# Minibinder mutations against a GatB/YqeY domain-containing protein

The target was a GatB/YqeY domain-containing protein.

Target sequence: MSLKDELLADMKEAMKNGDKQKLSVIRMTRAAIKNVEIEESKDLSDDELIEVLAKEVKQRRESIEEYKKAGQEDTVEELKEEINILEEYLPEQLSEEELVDLVEEVIADVGAEDMSDMGKVMGAIMPKVKGRADGSKVNELVRERLQ

Starting binder sequence: SSFSSREREIIRKIIDEIIEYLDRRASRAFEEYREARLREARFRRGGGSSRPVERKVKRLAKRLKEIDDGYDALEDIIERFLS

Backbone model:
Amino acid sequence: MSLKDELLADMKEAMKNGDKQKLSVIRMTRAAIKNVEIEESKDLSDDELIEVLAKEVKQRRESIEEYKKAGQEDTVEELKEEINILEEYLPEQLSEEELVDLVEEVIADVGAEDMSDMGKVMGAIMPKVKGRADGSKVNELVRERLQ
Amino acid sequence: SSFSSREREIIRKIIDEIIEYLDRRASRAFEEYREARLREARFRRGGGSSRPVERKVKRLAKRLKEIDDGYDALEDIIERFLS
Repeated sequence: MSLKDELLADMKEAMKNGDKQKLSVIRMTRAAIKNVEIEESKDLSDDELIEVLAKEVKQRRESIEEYKKAGQEDTVEELKEEINILEEYLPEQLSEEELVDLVEEVIADVGAEDMSDMGKVMGAIMPKVKGRADGSKVNELVRERLQ
Repeated sequence: SSFSSREREIIRKIIDEIIEYLDRRASRAFEEYREARLREARFRRGGGSSRPVERKVKRLAKRLKEIDDGYDALEDIIERFLS
């Protein structure tokens, strides 16, 4: 069963169960997928769908920071719940400890020593964390280790 | 009152086409709504508000509700004619 088929099946199940929050997240996800498919004039593969979902999670994490600054805690909690639902369709998320271990491993593997190697490290690590970790957190961890 | 296997297949395909249509209408509306909501939040953080931004948020919310009503109508059709 493809990821698109799973989303459609889950949408119908959410309708039946009256799960308004999950239904809303699935509808928003399907809309985001459709927008990309229209712009690129193609059906997306499961790997490409994972990229769309990861972008949706990233956008919500960024919005959470803005809503925190604006004091809108109800919206912050709503976005956290949406992220939890979206992550059900993504690969298993890396813990902070696992991510740190992976960052240090990649830095060692590519022989990175300082910030001039930042691009080399990011190019090697991003495929390994795709859909499994927040890209801004990965960037932060690499930067901390490269000074 | 019951539908044949072929009739149910045709009805499902029609429903799928309507879902596709609703998805197309929603494809940019959710993104526009999210962006407008964030812009509104930024104004409120500065201690103010903007009537044009608030109106845009309401307009987009109304559009999304109309799309949601379309999905709700499909849910009723599925339950009534295909269950």

All structures here were computed, and every effect on binding is a prediction drawn from them, not a measurement.

## Candidate 1: R37→K / D68→Y

R37→K / D68→Y underperformed the starting binder in silico. Binder R37, in helix 2, had hydrogen-bonded to target T75, and D68, in helix 3, had formed a salt bridge with target R27. Tyrosine cannot supply that negative charge, but the mutant could not be placed reliably on the target, so the cause stayed uncertain. The starting binder remained the template.

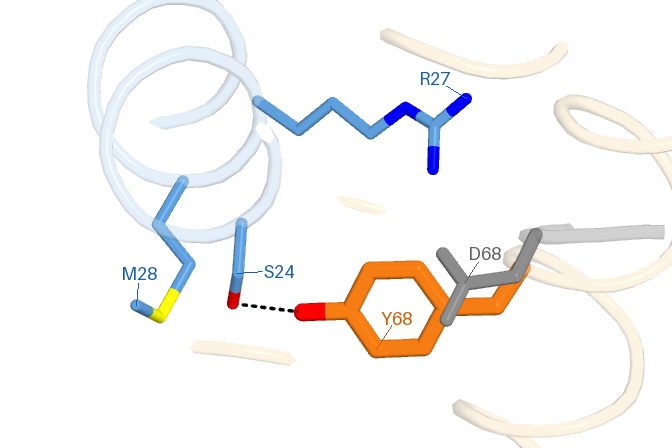
D68→Y near target S24, R27 and M28, with the old side chain in gray, the new one in orange and target residues in blue. Here and below, any dashes link polar atoms that lie close in one sampled model; the description keeps to bonds found in a majority of the models.

## Candidate 2: S27→D / E75→D

S27→D / E75→D came out far behind in the prediction. The binder's loop residue S27 had rested against target K34 and N35, and E75, in helix 3, against target M15. Aspartate added charge at the first site and shortened the side chain at the second. With no trustworthy model of the complex, neither change could be singled out, and both were dropped.

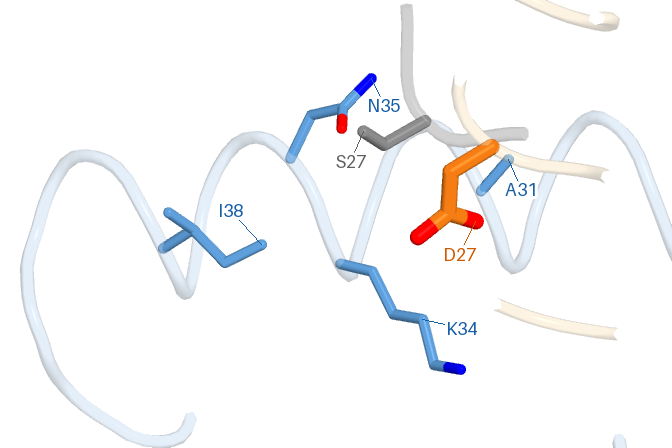
S27→D beside target A31, K34, N35 and I38.

## Candidate 3: A29→L

A29→L was predicted to improve binding and became the template. Neither residue at this helix 2 position touched the target consistently, and binder R24 lost its packing on target K34, so the contacts did not explain the gain. An effect on the binder's own fold was one possibility.

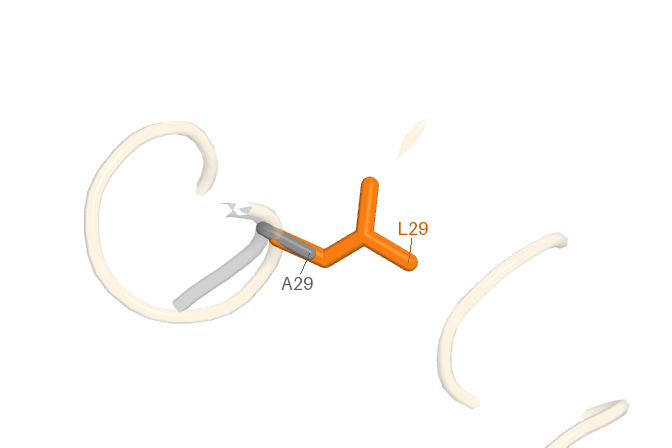
A29→L, with no target residue near enough to be drawn.

## Candidate 4: F30→L / L82→I

The prediction put F30→L / L82→I behind the template. In helix 2, the ring of F30 had covered target R27, M28 and A31, whereas leucine reached only M28. Position 82, in helix 3, made no lasting target contact in either form. Binder R34 gained a salt bridge with target E82, while D16 lost one with target K12. The reduced coverage at position 30 was a plausible cause, though this pair did not isolate it.

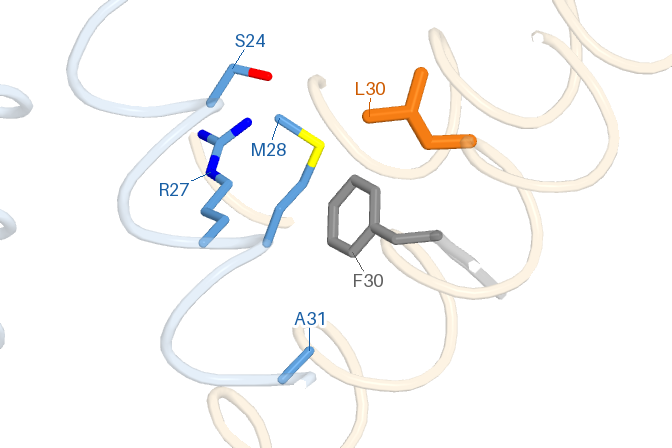
F30→L next to target S24, R27, M28 and A31.

## Candidate 5: E20→R / E31→N / A41→P

E20→R / E31→N / A41→P was predicted to impair binding and was discarded. Reversing the charge of E20, in helix 1, removed its salt bridge with target K34. In helix 2, N31 hydrogen-bonded to target N35, which glutamate had only grazed, and P41 kept alanine's packing on target Y67, although proline tends to strain helices. The binder also adopted a different pose, making the individual effects hard to separate.

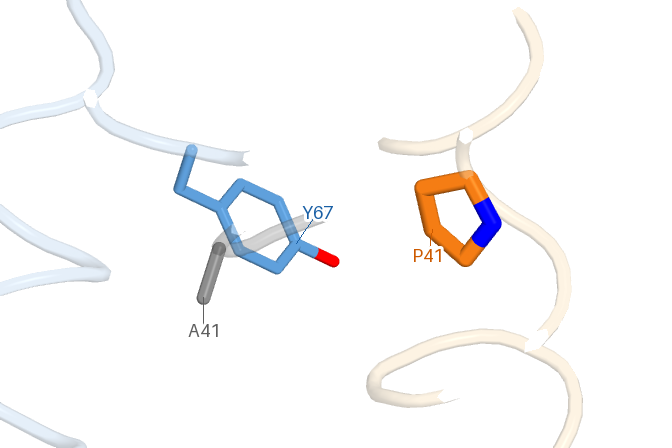
A41→P near target Y67, with the old binder superimposed on the new pose.

## Candidate 6: R45→F

R45→F ran about level with the template in silico and was not kept. This helix 2 arginine had paired with target E66 but also sat close to the positive charge of target K69. Phenylalanine gave up both the attraction and the repulsion while still packing on target K69 and A70, so the effects may have cancelled.

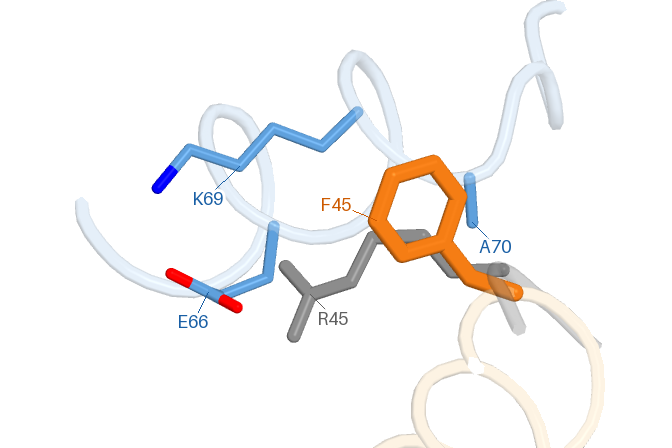
R45→F beside target E66, K69 and A70.

## Candidate 7: R28→G / I78→V

R28→G / I78→V outperformed the template in silico and replaced it. In the binder's loop, R28 had only brushed target N35, and glycine lay lightly against target A31 and N35. In helix 3, V78 retained isoleucine's packing on target M15 and added K16. Binder F30 lost contact with target R27. A more flexible loop or a better fit of helix 3 could have accounted for the gain.

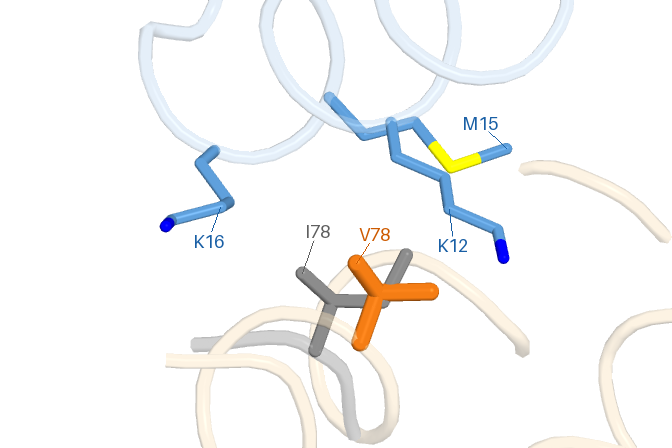
I78→V near target K12, M15 and K16.

## Candidate 8: L38→A / E79→Q

L38→A / E79→Q came out behind in the prediction and was dropped. Binder L38, in helix 2, had packed on target S63, E66 and Y67, which alanine no longer reached. Nearby, A41 lost its packing on target Y67 and R42 its salt bridge with target E66. In helix 3, Q79 made a new hydrogen bond to the backbone of target M15. The loosening of helix 2 from the target seemed the likelier cause.

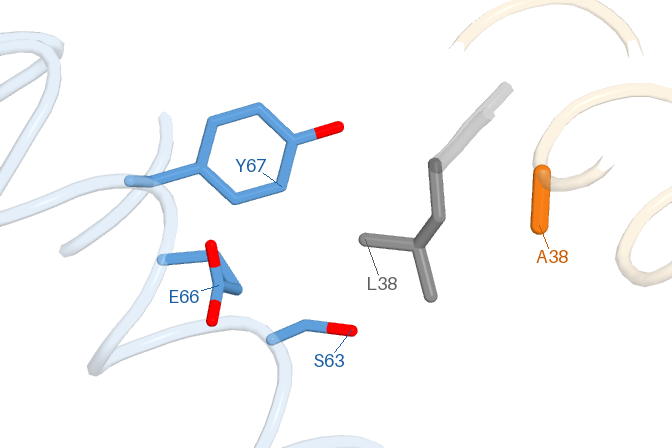
L38→A facing target S63, E66 and Y67.

## Candidate 9: R45→P

R45→P left predicted binding essentially unchanged, and the template stood. Proline gave up the arginine's salt bridge with target E66, its packing on K69 and A70, and its unfavorable closeness to the charge of K69. Together with R45→F, this suggested that position 45 contributed little overall.

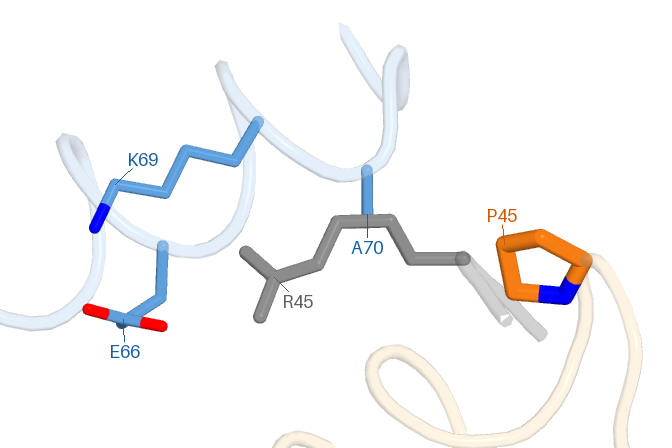
R45→P near target E66, K69 and A70.

## Candidate 10: F30→Y

F30→Y came out ahead in the prediction and was carried forward. The template's phenylalanine had packed on target M28 and A31, and tyrosine extended that coverage to target R27. Binder D72 also gained a salt bridge with R27. The hydroxyl-bearing ring may have suited a patch where nonpolar surface borders a charged side chain.

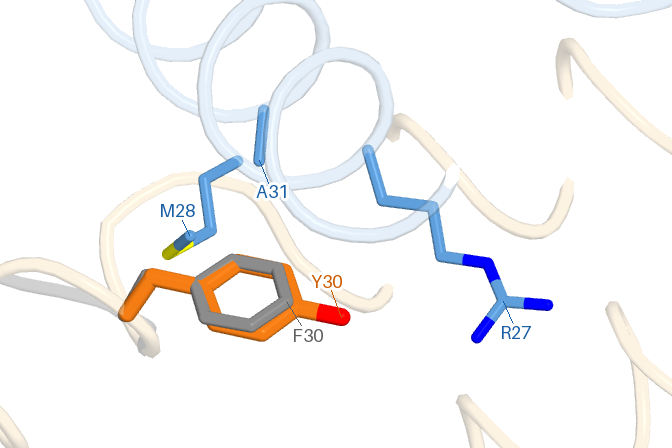
F30→Y against target R27, M28 and A31.

## Candidate 11: R37→K / L74→V / E75→A

R37→K / L74→V / E75→A made no clear difference in silico and was not adopted. Position 37 stayed at the fringe, barely reaching target Y67. In helix 3, V74 packed on target M15, which leucine had only skimmed, while A75 kept contact with M15 but lost glutamate's salt bridge with target K20. The tolerance of K37 here hinted that D68→Y had been the costly part of candidate 1.

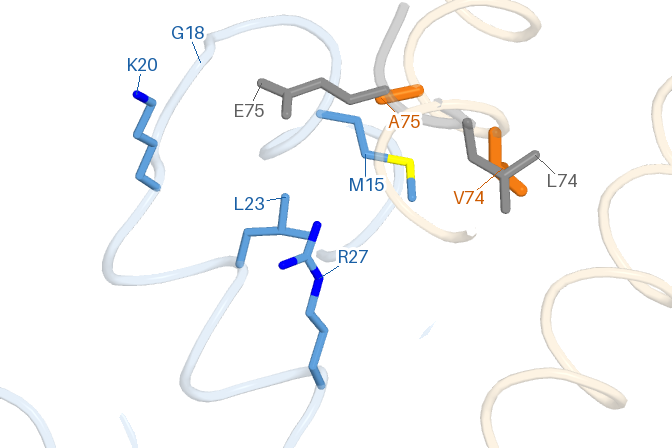
E75→A and L74→V near target M15, G18, K20, L23 and R27.

## Candidate 12: E75→R

With E75→R, the prediction was again about even, so glutamate stayed. Arginine preserved the packing on target M15, lost the salt bridge with target K20 and brought positive charge near target R27. Since even a charge reversal was tolerated, the salt bridge appeared dispensable.

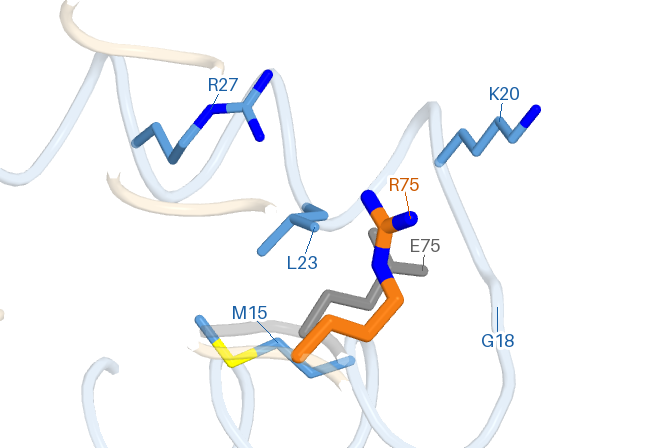
E75→R among target M15, G18, K20, L23 and R27.

## Candidate 13: Y30→F / A41→L

Y30→F / A41→L roughly matched the template in silico and was set aside. Returning to phenylalanine cost the packing on target R27, and binder D72 lost its salt bridge there. Meanwhile L41 spread beyond target Y67 to E66 and A70. That wider packing may have offset the loss of tyrosine, but A41→L was not tested alone.

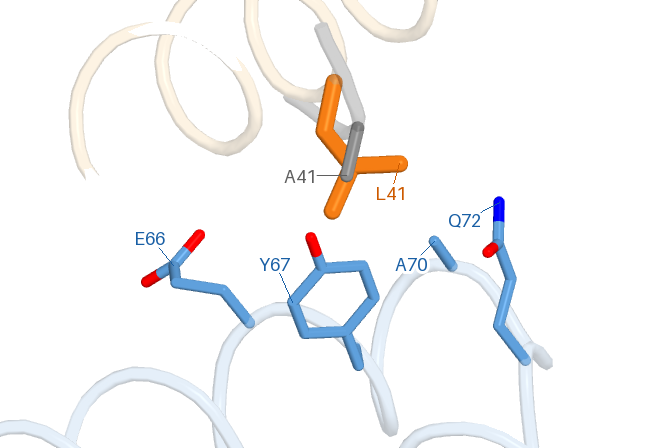
A41→L beside target E66, Y67, A70 and Q72.

## Candidate 14: Y30→L

Y30→L was predicted to impair binding severely, and tyrosine was retained. Leucine held on to target M28 but lost R27 and A31, and the salt bridge from binder D72 to target R27 disappeared. This single mutation echoed candidate 4 and suggested that the patch needed the breadth of an aromatic ring, which hydrophobicity alone could not replace.

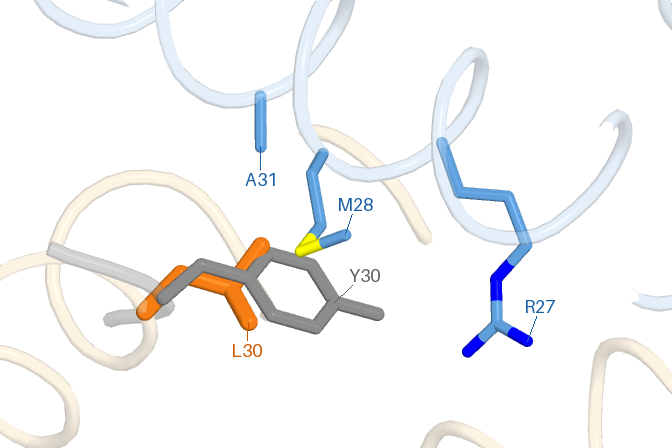
Y30→L near target R27, M28 and A31.

## Candidate 15: S27→A / G48→K / E79→Q

S27→A / G48→K / E79→Q outperformed the template in silico and took its place. A27 packed on target K34 and N35 as serine had, and loop position 48 stayed clear of the target. Unlike the unengaged glutamate, Q79 donated a hydrogen bond to the backbone of target M15 and packed on K16. This was the clearest new interaction, but E79→Q had also been part of the weaker prediction for candidate 8, and its own contribution was never isolated.

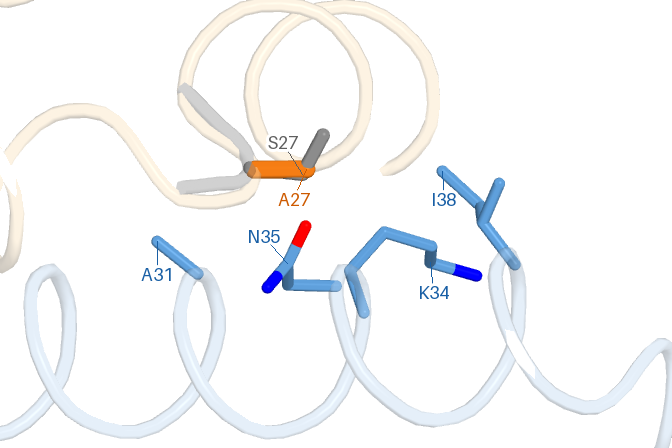
S27→A beside target A31, K34, N35 and I38.

## Candidate 16: Y30→K / E75→Q

Y30→K / E75→Q fell far behind in the prediction and was rejected. Lysine kept contact with target M28 and formed a salt bridge with target E78, but no longer covered A31. Q75 lost the salt bridge with target K20 and scarcely touched M15. Because position 75 had tolerated alanine and arginine, and Y30→L alone had been costly, losing the ring was the more probable cause.

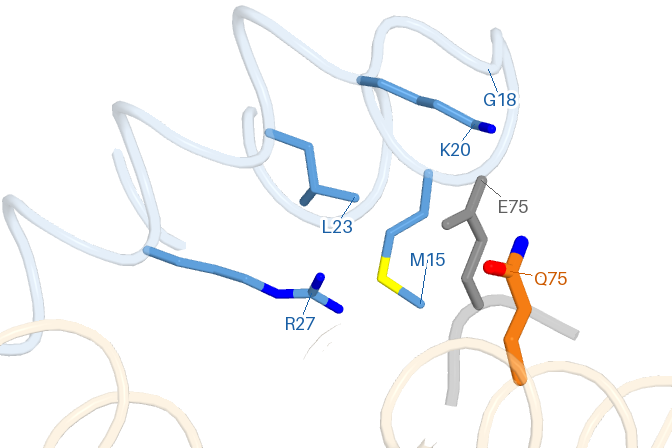
E75→Q near target M15, G18, K20, L23 and R27.

## Candidate 17: E20→D / R42→F

E20→D / R42→F neither improved nor impaired predicted binding appreciably, leaving the template in place. The shorter D20 still formed the salt bridge with target K34. In helix 2, F42 gave up arginine's salt bridge with target E66 and made only glancing contact, suggesting that this ion pair was not essential.

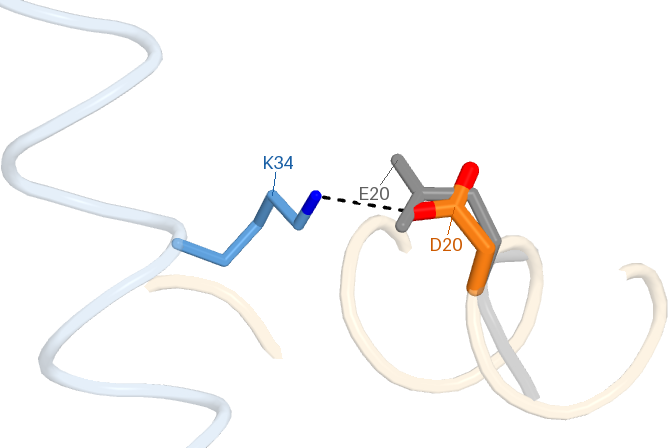
E20→D opposite target K34.

## Candidate 18: G28→F

G28→F underperformed by a wide margin in silico and was discarded. Where glycine had just grazed target A31 and N35, phenylalanine packed on target N35, I38 and E39 and made a backbone hydrogen bond with N35. Neighboring binder A27, however, lost its packing on N35. The added contacts did not explain the drop, but the bulky residue may have forced the loop into a less favorable shape.

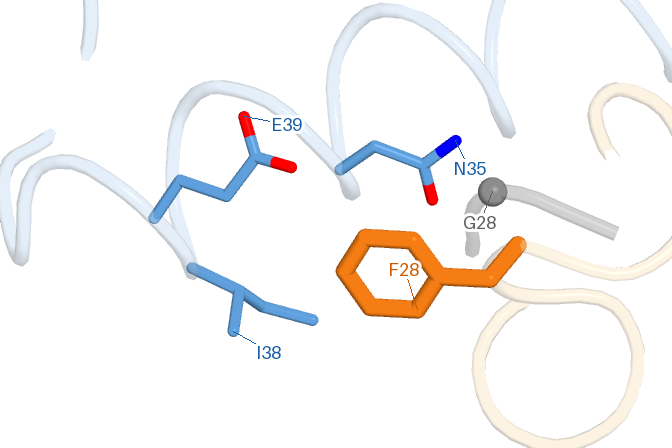
G28→F against target N35, I38 and E39.

## Candidate 19: S5→P

S5→P was neutral in the prediction and was not kept. Neither serine nor proline engaged the target from this position early in helix 1, where proline is generally easier to accommodate than in the middle of a helix.

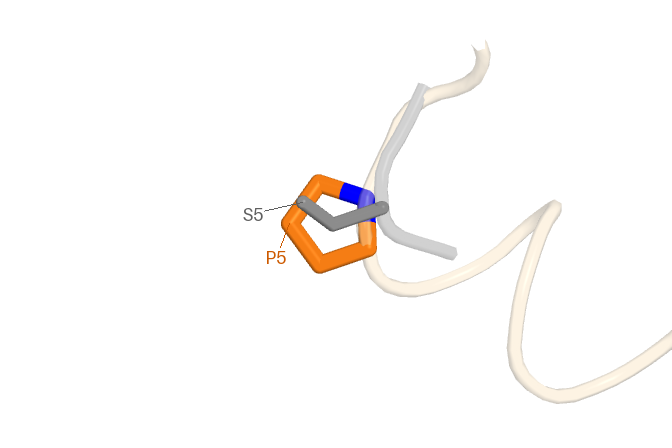
S5→P, with no target residue close enough to be shown.

## The final design

Candidate 15 was the best design overall, far ahead of the starting binder in the prediction and with a confidently modeled interface. It carried S27→A / R28→G / A29→L / F30→Y / G48→K / I78→V / E79→Q.

Final binder sequence: SSFSSREREIIRKIIDEIIEYLDRRAAGLYEEYREARLREARFRRGGKSSRPVERKVKRLAKRLKEIDDGYDALEDIVQRFLS

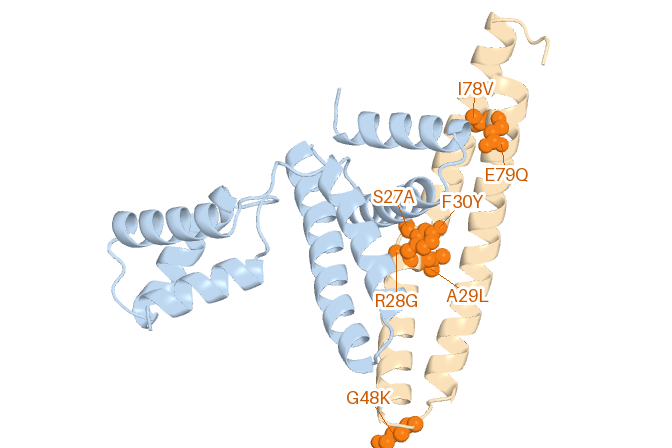
The final complex, with the target in pale blue, the binder in pale orange and side chains that differ from the start as orange spheres.

## What the predictions favored

The clearest preference was for an aromatic residue at binder position 30, lying over target M28 and A31. Tyrosine led phenylalanine in the direct comparison. Helix 2 also appeared to need a sizable nonpolar side chain at position 38, against target E66 and Y67, while position 41 accommodated alanine or leucine.

Binder helix 3 covered target M11 and R27 with Y71, and target M15 with L74, E75 and V78. V78 and Q79 reached target K16, and Q79 hydrogen-bonded to the backbone of M15, though each had arrived with other mutations.

Acidic binder residues met the target's basic surface: D16 with K12, E20 with K34, D23 with R30, and D68 and D72 with R27. Binder R34 paired with target E56. These pairings were present in the final model but were not tested individually. Charge seemed to matter little at binder positions 42, 45 and 75.

Near target N35, the predictions favored a compact loop with A27 and G28, followed by L29, whose benefit the contacts did not explain. They argued most strongly against leucine at position 30 and phenylalanine at position 28. Less certainly, since these came in combinations, they disfavored lysine at 30, aspartate at 27 or 75, alanine at 38, proline at 41, and replacing the acids at 20 and 68 with arginine and tyrosine, respectively.